Student: The target is the YtkA-like domain-containing protein from Bdellovibrio.

Target sequence: MKALMLILSVCLFASCANPDYVSDDDQHLQNKPMADGAYFSKVRIMAKISWENAPTSEQANAFVLNFSAPSDQFNELAVSLWMPSMGHGSIPVKIEKINATQYRITDVYFLMPGDWDIRFTLKNNGVTIDSSYASMIVP

Starting minibinder: DENENQFLALLQYYGKKIVRVKEKPDGEYDFDVDVSPLPDFIKKVLIAGAKDLIKEMEEEGVTSLEEKNAYKLFKKTLKAAQQ

Structure prediction before any mutation:
Amino acid sequence: MKALMLILSVCLFASCANPDYVSDDDQHLQNKPMADGAYFSKVRIMAKISWENAPTSEQANAFVLNFSAPSDQFNELAVSLWMPSMGHGSIPVKIEKINATQYRITDVYFLMPGDWDIRFTLKNNGVTIDSSYASMIVP
Amino acid sequence: DENENQFLALLQYYGKKIVRVKEKPDGEYDFDVDVSPLPDFIKKVLIAGAKDLIKEMEEEGVTSLEEKNAYKLFKKTLKAAQQ
């Protein structure tokens, strides 16, 4: 049945519509996420995002995630990208633990400009114990 | 399938830049796809999604005019991205 949705996509080329995906920050947010960090309410720690260069949709990006304190409650970080306005993610990122409070995230690709969530999941032995996200506009 | 969703989103966003369409009298389209303006990582995503979509369409069958046009576009896009 995915083929029927794809047929509609072909028709869009004939209409020559070019969608302009401008983020509406106020549309669906009950919690107001930060652009430069995330709060993990179950573990009770903050994480801040330090971009190596200003993020763009034109190339690979990289950032360091800096936790406010070490925690014994988790032993694994997962990171994924999500574009809420279009309902898709991106290719997997690479995650390297630097030390007890810092992770370097590389191969961060935003497939197109617009509003993106950076989703963080804290796991202990494969079990999700907390999650949070940052939200930002990527040129 | 996430690969398929990403492929469709990329075609919707970049299609005017990379796809030229000409309608034939019988309602079939001729497509010309040029992905050279796109970064290499986008081409990888296009390849992965096109392969999944083409496989699904071949398994289910391509019979209607609209399915034939979509299939043709996806195969052309895959060929272009693999170059």

Tutor: Every structure and outcome here is predicted by computation, not measured.

Student: What does Phe41Trp do to the binder?

Tutor: It ranks worse than the starting design. Phe41, in the binder's second helix, rests against the target's Tyr109 and Leu111. With tryptophan, no reliable bound arrangement is predicted. The larger ring may be hard to accommodate, though there are no new contacts to confirm that.

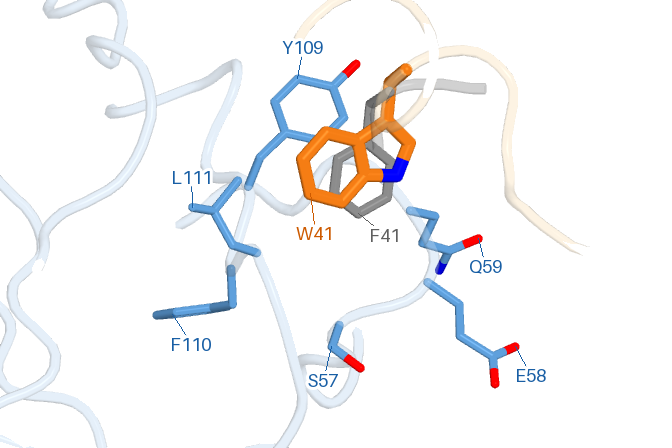
Phe41Trp near target Tyr109 and Leu111, with the old side chain gray, the new one orange and target residues blue. Dashes in these pictures mark polar contacts in a single prediction; a bond that most other predictions lack is treated as absent in the text.

Student: And Phe41Tyr, on the starting design?

Tutor: That also underperforms in silico. Tyrosine adds only a hydroxyl, yet the contacts with target Tyr109 and Leu111 give way to an uncertain placement of the binder. Perhaps this site suits a wholly nonpolar ring.

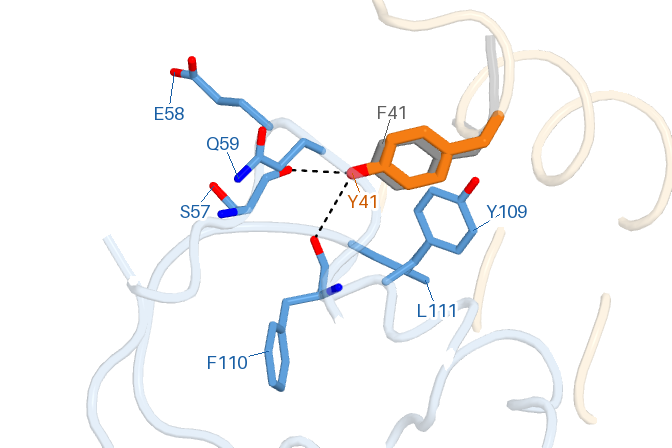
Phe41Tyr, shown with target Tyr109, Phe110 and Leu111.

Student: What about Val45Ile together with Glu66Gln?

Tutor: The pair ranks far worse. Originally, Val45 in the second helix lies against target Leu111, and Glu66 in the third grazes target Ile7. The mutant has no trustworthy docking, so I cannot separate the extra bulk at 45 from the lost charge at 66.

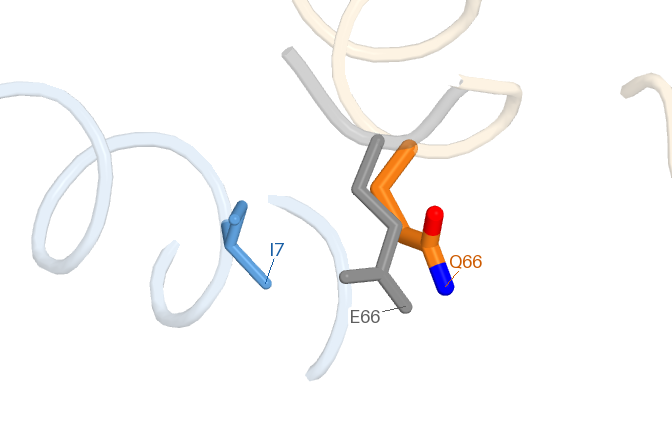
Glu66Gln beside target Ile7.

Student: How does Glu66Arg fare by itself?

Tutor: It ranks about the same, so the starting design stays. Arginine makes fuller contact with target Ile7, while binder Glu2 loses its hydrogen bond to the backbone of target Gly89. These may offset each other. Tolerating a charge reversal suggests that the negative charge at 66 is not essential.

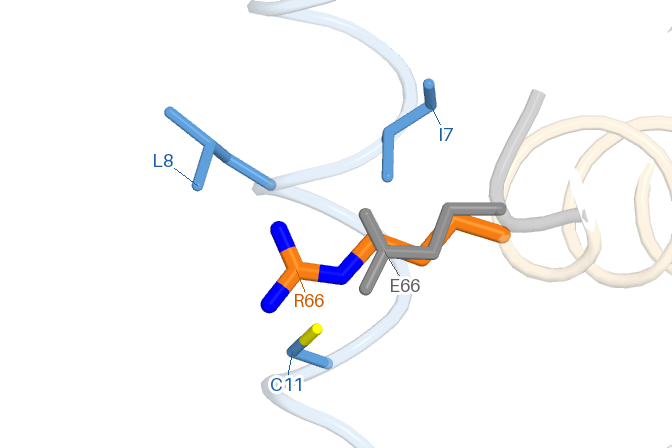
Glu66Arg with target Ile7, Leu8 and Cys11.

Student: What happens with Gln6Tyr?

Tutor: It outperforms the start in silico and becomes the working design. Gln6, in the first helix, touches target Ser90 and Leu111. Tyrosine keeps those contacts, extends to target Gly89 and Ile91, and hydrogen-bonds to the Ser90 backbone. The binder repositions and loses the Glu2 hydrogen bond. The likely benefit is a broad ring that covers nonpolar surface while still offering a polar group to the backbone.

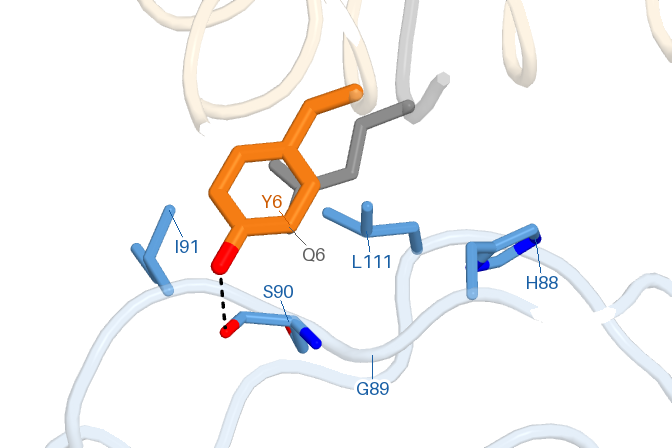
Gln6Tyr among target Gly89, Ser90, Ile91 and Leu111.

Student: With Tyr6 in place, what does Tyr13Trp do?

Tutor: It is computed to be unfavorable. Tyr13, further along the first helix, sits against target Met112 and Pro113. Tryptophan retains both and reaches target Met86, but the binder moves. The added contact does not explain the decline; possibly the movement spoils the fit elsewhere.

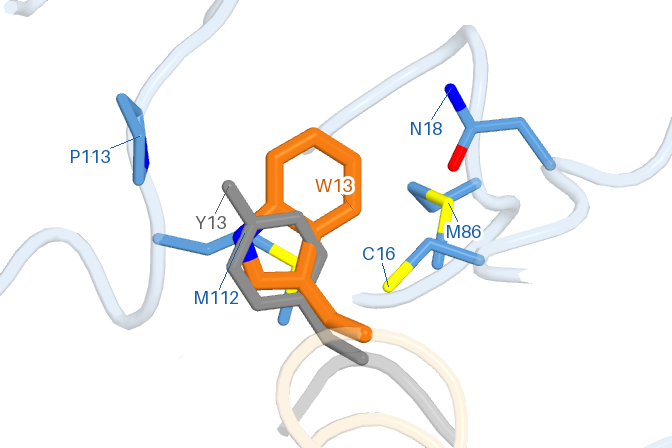
Tyr13Trp with target Met86, Met112 and Pro113.

Student: And Pro39Asn combined with Asn69His?

Tutor: This mutant underperforms by a wide margin in silico. Pro39, in the loop before the second helix, meets target Glu58, whereas Asn69 in the third helix has no consistent partner. Afterward, the complex is too uncertain to interpret. Replacing proline can loosen a loop, but either change could be responsible.

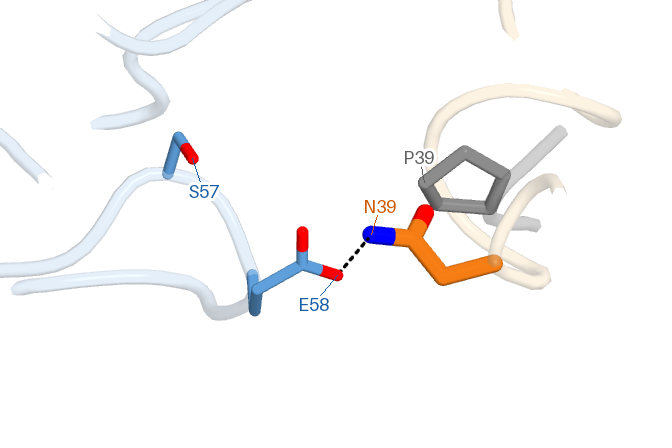
Pro39Asn near target Ser57 and Glu58.

Student: How does Phe41His compare with the working design?

Tutor: It ranks far worse. In the working design, Phe41 lies along target Ser57, Glu58, Gln59 and Tyr109. Histidine leaves the binder without a dependable predicted position. Its smaller, more polar ring is probably a poor substitute for the nonpolar face of phenylalanine.

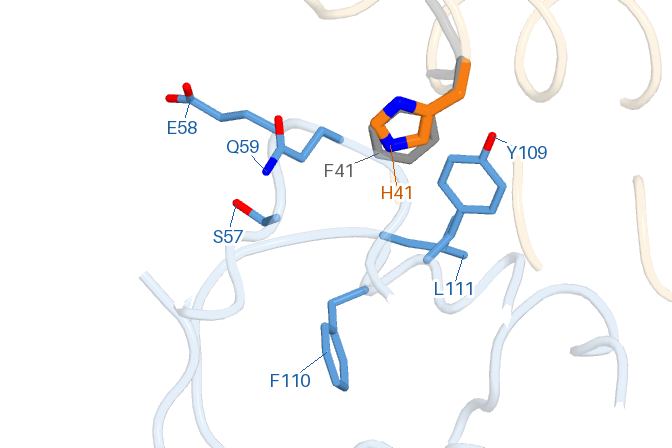
Phe41His with target Ser57, Glu58, Gln59 and Tyr109.

Student: What about Glu66Ala?

Tutor: The change is computed to be unfavorable. Glu66 now just brushes target Leu8, and alanine makes no lasting contact. The binder shifts, and its Tyr6 loses touch with target Gly89. Since arginine was tolerated earlier, length may count for more than charge here, although the original contact is faint.

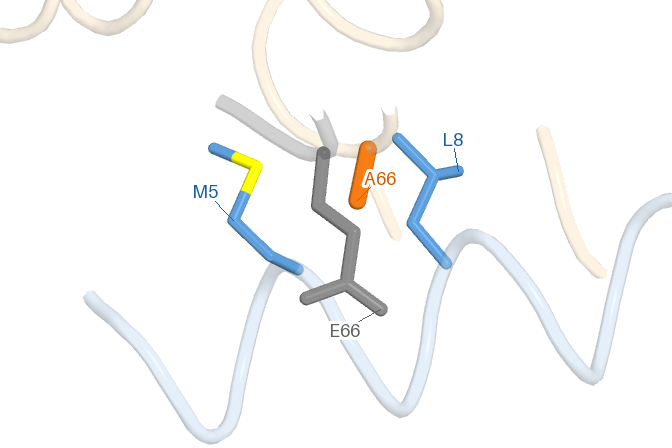
Glu66Ala near target Met5 and Leu8.

Student: What does Phe41Trp do in the design that carries Tyr6?

Tutor: It ranks worse here too, though now there are contacts to examine. Tryptophan keeps target Glu58 and Tyr109, trades Ser57 and Gln59 for Phe110 and Leu111, and hydrogen-bonds to the Glu58 backbone. As the binder resettles, its Tyr6 leaves target Gly89, its Glu66 meets target Ile7, and its Phe74 moves from target Ile7 to Leu6. I infer that fitting the larger ring costs more than the hydrogen bond returns.

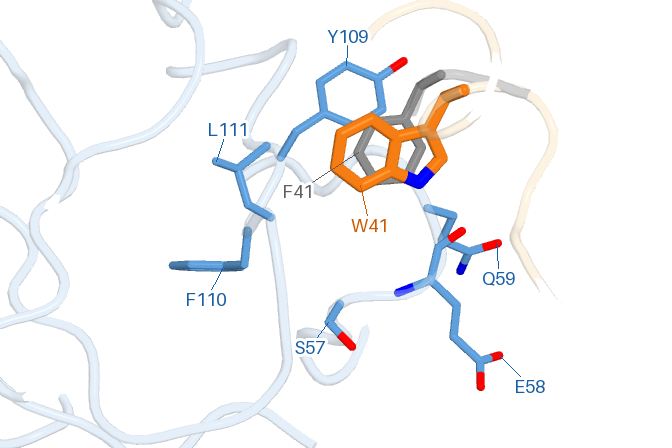
Phe41Trp with target Glu58, Tyr109, Phe110 and Leu111.

Student: And Pro39Ser with Ile42Asn?

Tutor: Together they underperform in silico. Serine preserves the contact with target Glu58. Ile42, in the second helix, leans on target Leu111, which asparagine scarcely reaches. In the altered arrangement, binder Phe41 gains target Ile91 and binder Val45 gains target Leu111, but the binder's Tyr6, Phe41 and Phe74 lose target Gly89, Gln59 and Ile7, respectively. A short polar side chain may suit the leucine poorly, though its effect is not isolated.

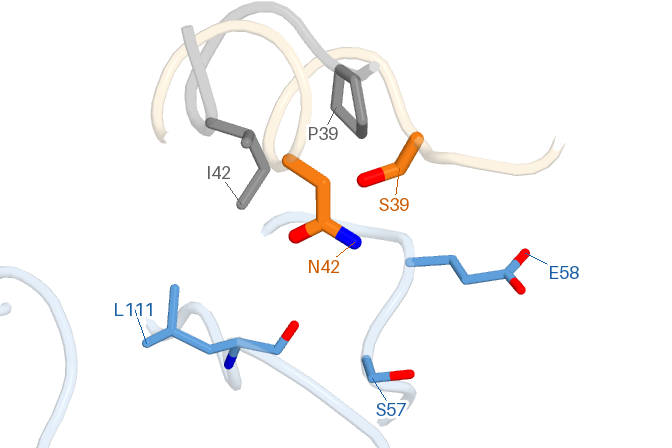
Pro39Ser and Ile42Asn with target Ser57, Glu58 and Leu111.

Student: How does Leu10Ile turn out?

Tutor: It ranks better and joins Tyr6 in the working design. Leu10, in the first helix, contacts target Leu111, while isoleucine only skims target Met112. Meanwhile, binder Tyr13 picks up target Met86. Isoleucine's own contacts don't account for the gain, but its different branching may help a neighbor settle.

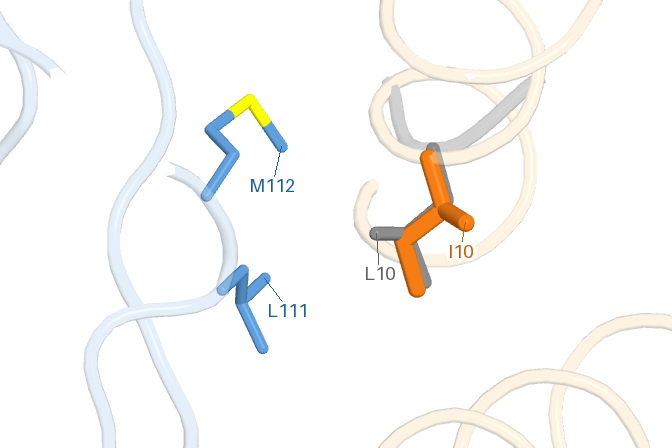
Leu10Ile beside target Leu111 and Met112.

Student: With Ile10 included, what about Phe41His?

Tutor: Again it is computed to be strongly unfavorable. Phenylalanine here touches target Glu58, Gln59, Tyr109 and Leu111. Histidine holds only Glu58 and Tyr109, and the binder is displaced. That supports the idea that this position needs the size and nonpolar character of phenylalanine.

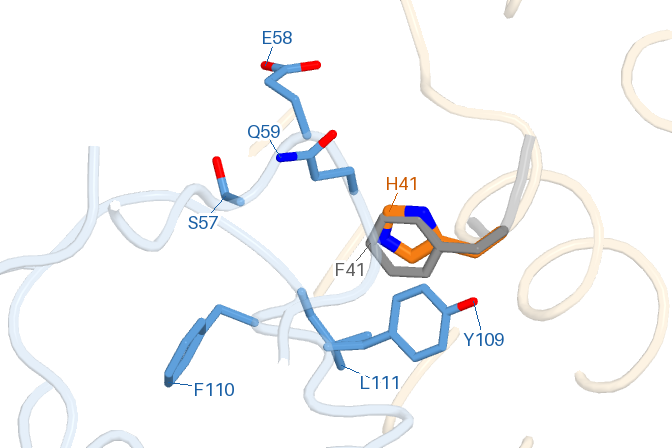
Phe41His with target Glu58, Gln59, Tyr109 and Leu111.

Student: What does Ile42Lys do?

Tutor: It outperforms the working design in silico and is carried forward. Lysine keeps isoleucine's contact with target Leu111, adds a salt bridge to target Glu58, and hydrogen-bonds to the backbones of target Ser57 and Leu111. The binder also shifts, bringing its Val19 against target Phe13 and its Glu67 against target Ile7. Lysine plausibly suits this mixed surface because its hydrocarbon stem can lie on the leucine while its charged tip reaches the acid and backbone oxygens. The earlier asparagine has neither that reach nor that charge.

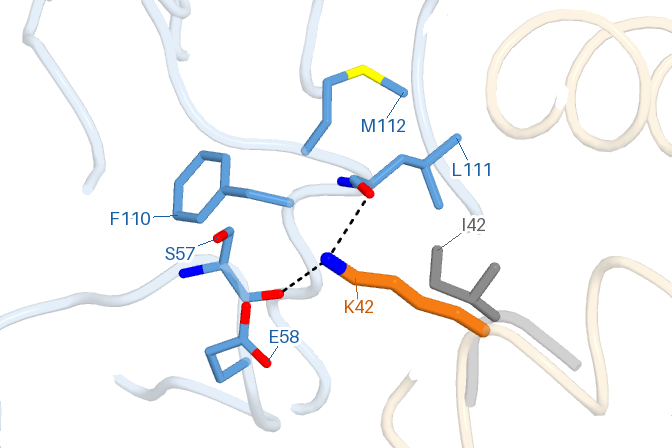
Ile42Lys with target Ser57, Glu58 and Leu111.

Student: What about Tyr14Trp plus Gly15Ala?

Tutor: That combination ranks far worse. Both sit in the first helix. Tyr14 rests on target Met112, whereas tryptophan meets target Pro113 instead. Gly15 lightly touches target Phe13, and alanine finds no regular partner. Binder Ile10 gains target Leu111, but binder Gln12 and Tyr13 both lose target Met86. Weaker coverage of the methionines may be the cost, though neither change can be singled out.

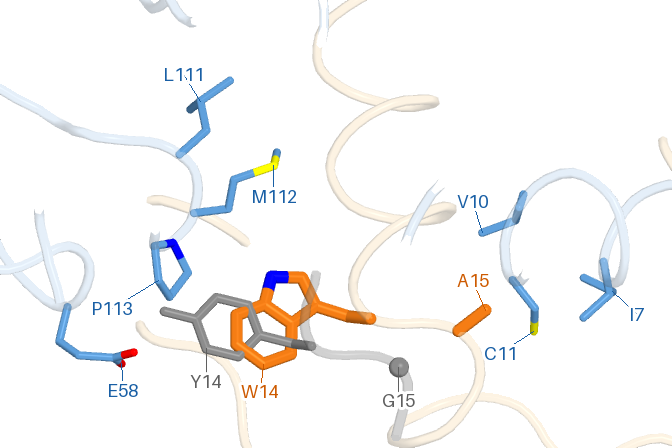
Tyr14Trp and Gly15Ala with target Leu111, Met112 and Pro113.

Student: And Leu11Val with Pro39Ala?

Tutor: The pair is computed to be favorable, and both enter the working design. Leu11, in the first helix, has a marginal contact with target Phe13 that valine does not maintain. Alanine at 39 touches target Glu58 as proline does. Target Leu111 gains contact with binder Phe41 and loses its packing against binder Lys42. These small differences don't clearly explain the improvement or show which change supplies it.

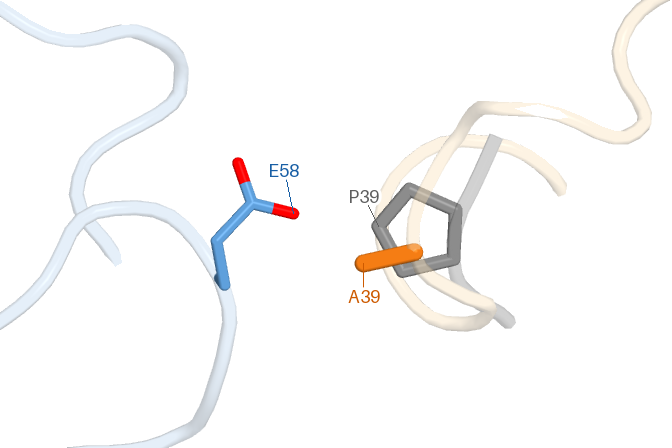
Pro39Ala beside target Glu58.

Student: Which design is best overall?

Tutor: The one carrying Gln6Tyr, Leu10Ile, Leu11Val, Pro39Ala and Ile42Lys. It ranks far better than the start, and its interface is predicted with confidence.

Final sequence: DENENYFLAIVQYYGKKIVRVKEKPDGEYDFDVDVSPLADFKKKVLIAGAKDLIKEMEEEGVTSLEEKNAYKLFKKTLKAAQQ

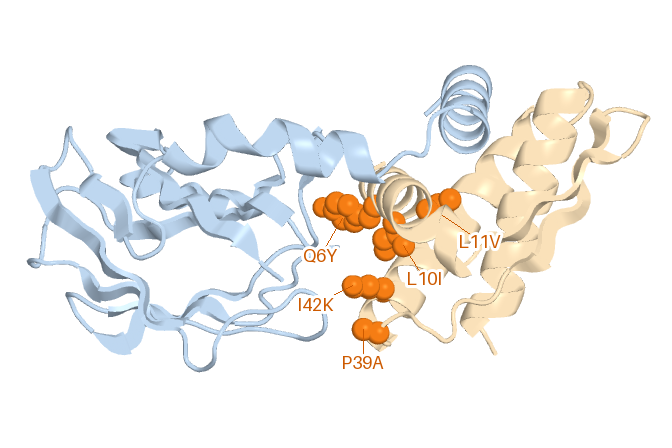
The whole final complex, with the target pale blue, the binder pale orange and side chains that differ from the start as orange spheres.

Student: So what does this target want from a binder?

Tutor: The predictions favor aromatic side chains against its loops, supported by well-placed polar groups. On the binder's first helix, they favor tyrosine at 6, covering target Ser90, Ile91 and Leu111 and hydrogen-bonding to the Ser90 backbone. Tyr13 and Tyr14 cover target Met112, with Tyr13 also reaching Met86 and Pro113. Binder Ala9 and Gln12 add contacts with target His88 and Met86, respectively, and isoleucine is preferred to leucine at 10.

On the second helix, they favor phenylalanine at 41, between the target's Ser57 to Gln59 loop and its Tyr109 and Leu111. Position 42 does best with lysine, long and positive enough to pair with target Glu58 and reach the nearby backbone. Binder Ala39 also touches Glu58, though it ranks better only as part of a pair. Binder Leu53 and Glu66 meet target Leu6 and Ile7, and a long side chain of either charge seems acceptable at 66.

The predictions disfavor histidine, tyrosine or tryptophan at 41, tryptophan at 13, alanine at 66, and the pairing of Trp14 with Ala15. A bigger ring or an extra hydrogen bond is not enough by itself, and appears to help only when the rest of the interface still fits.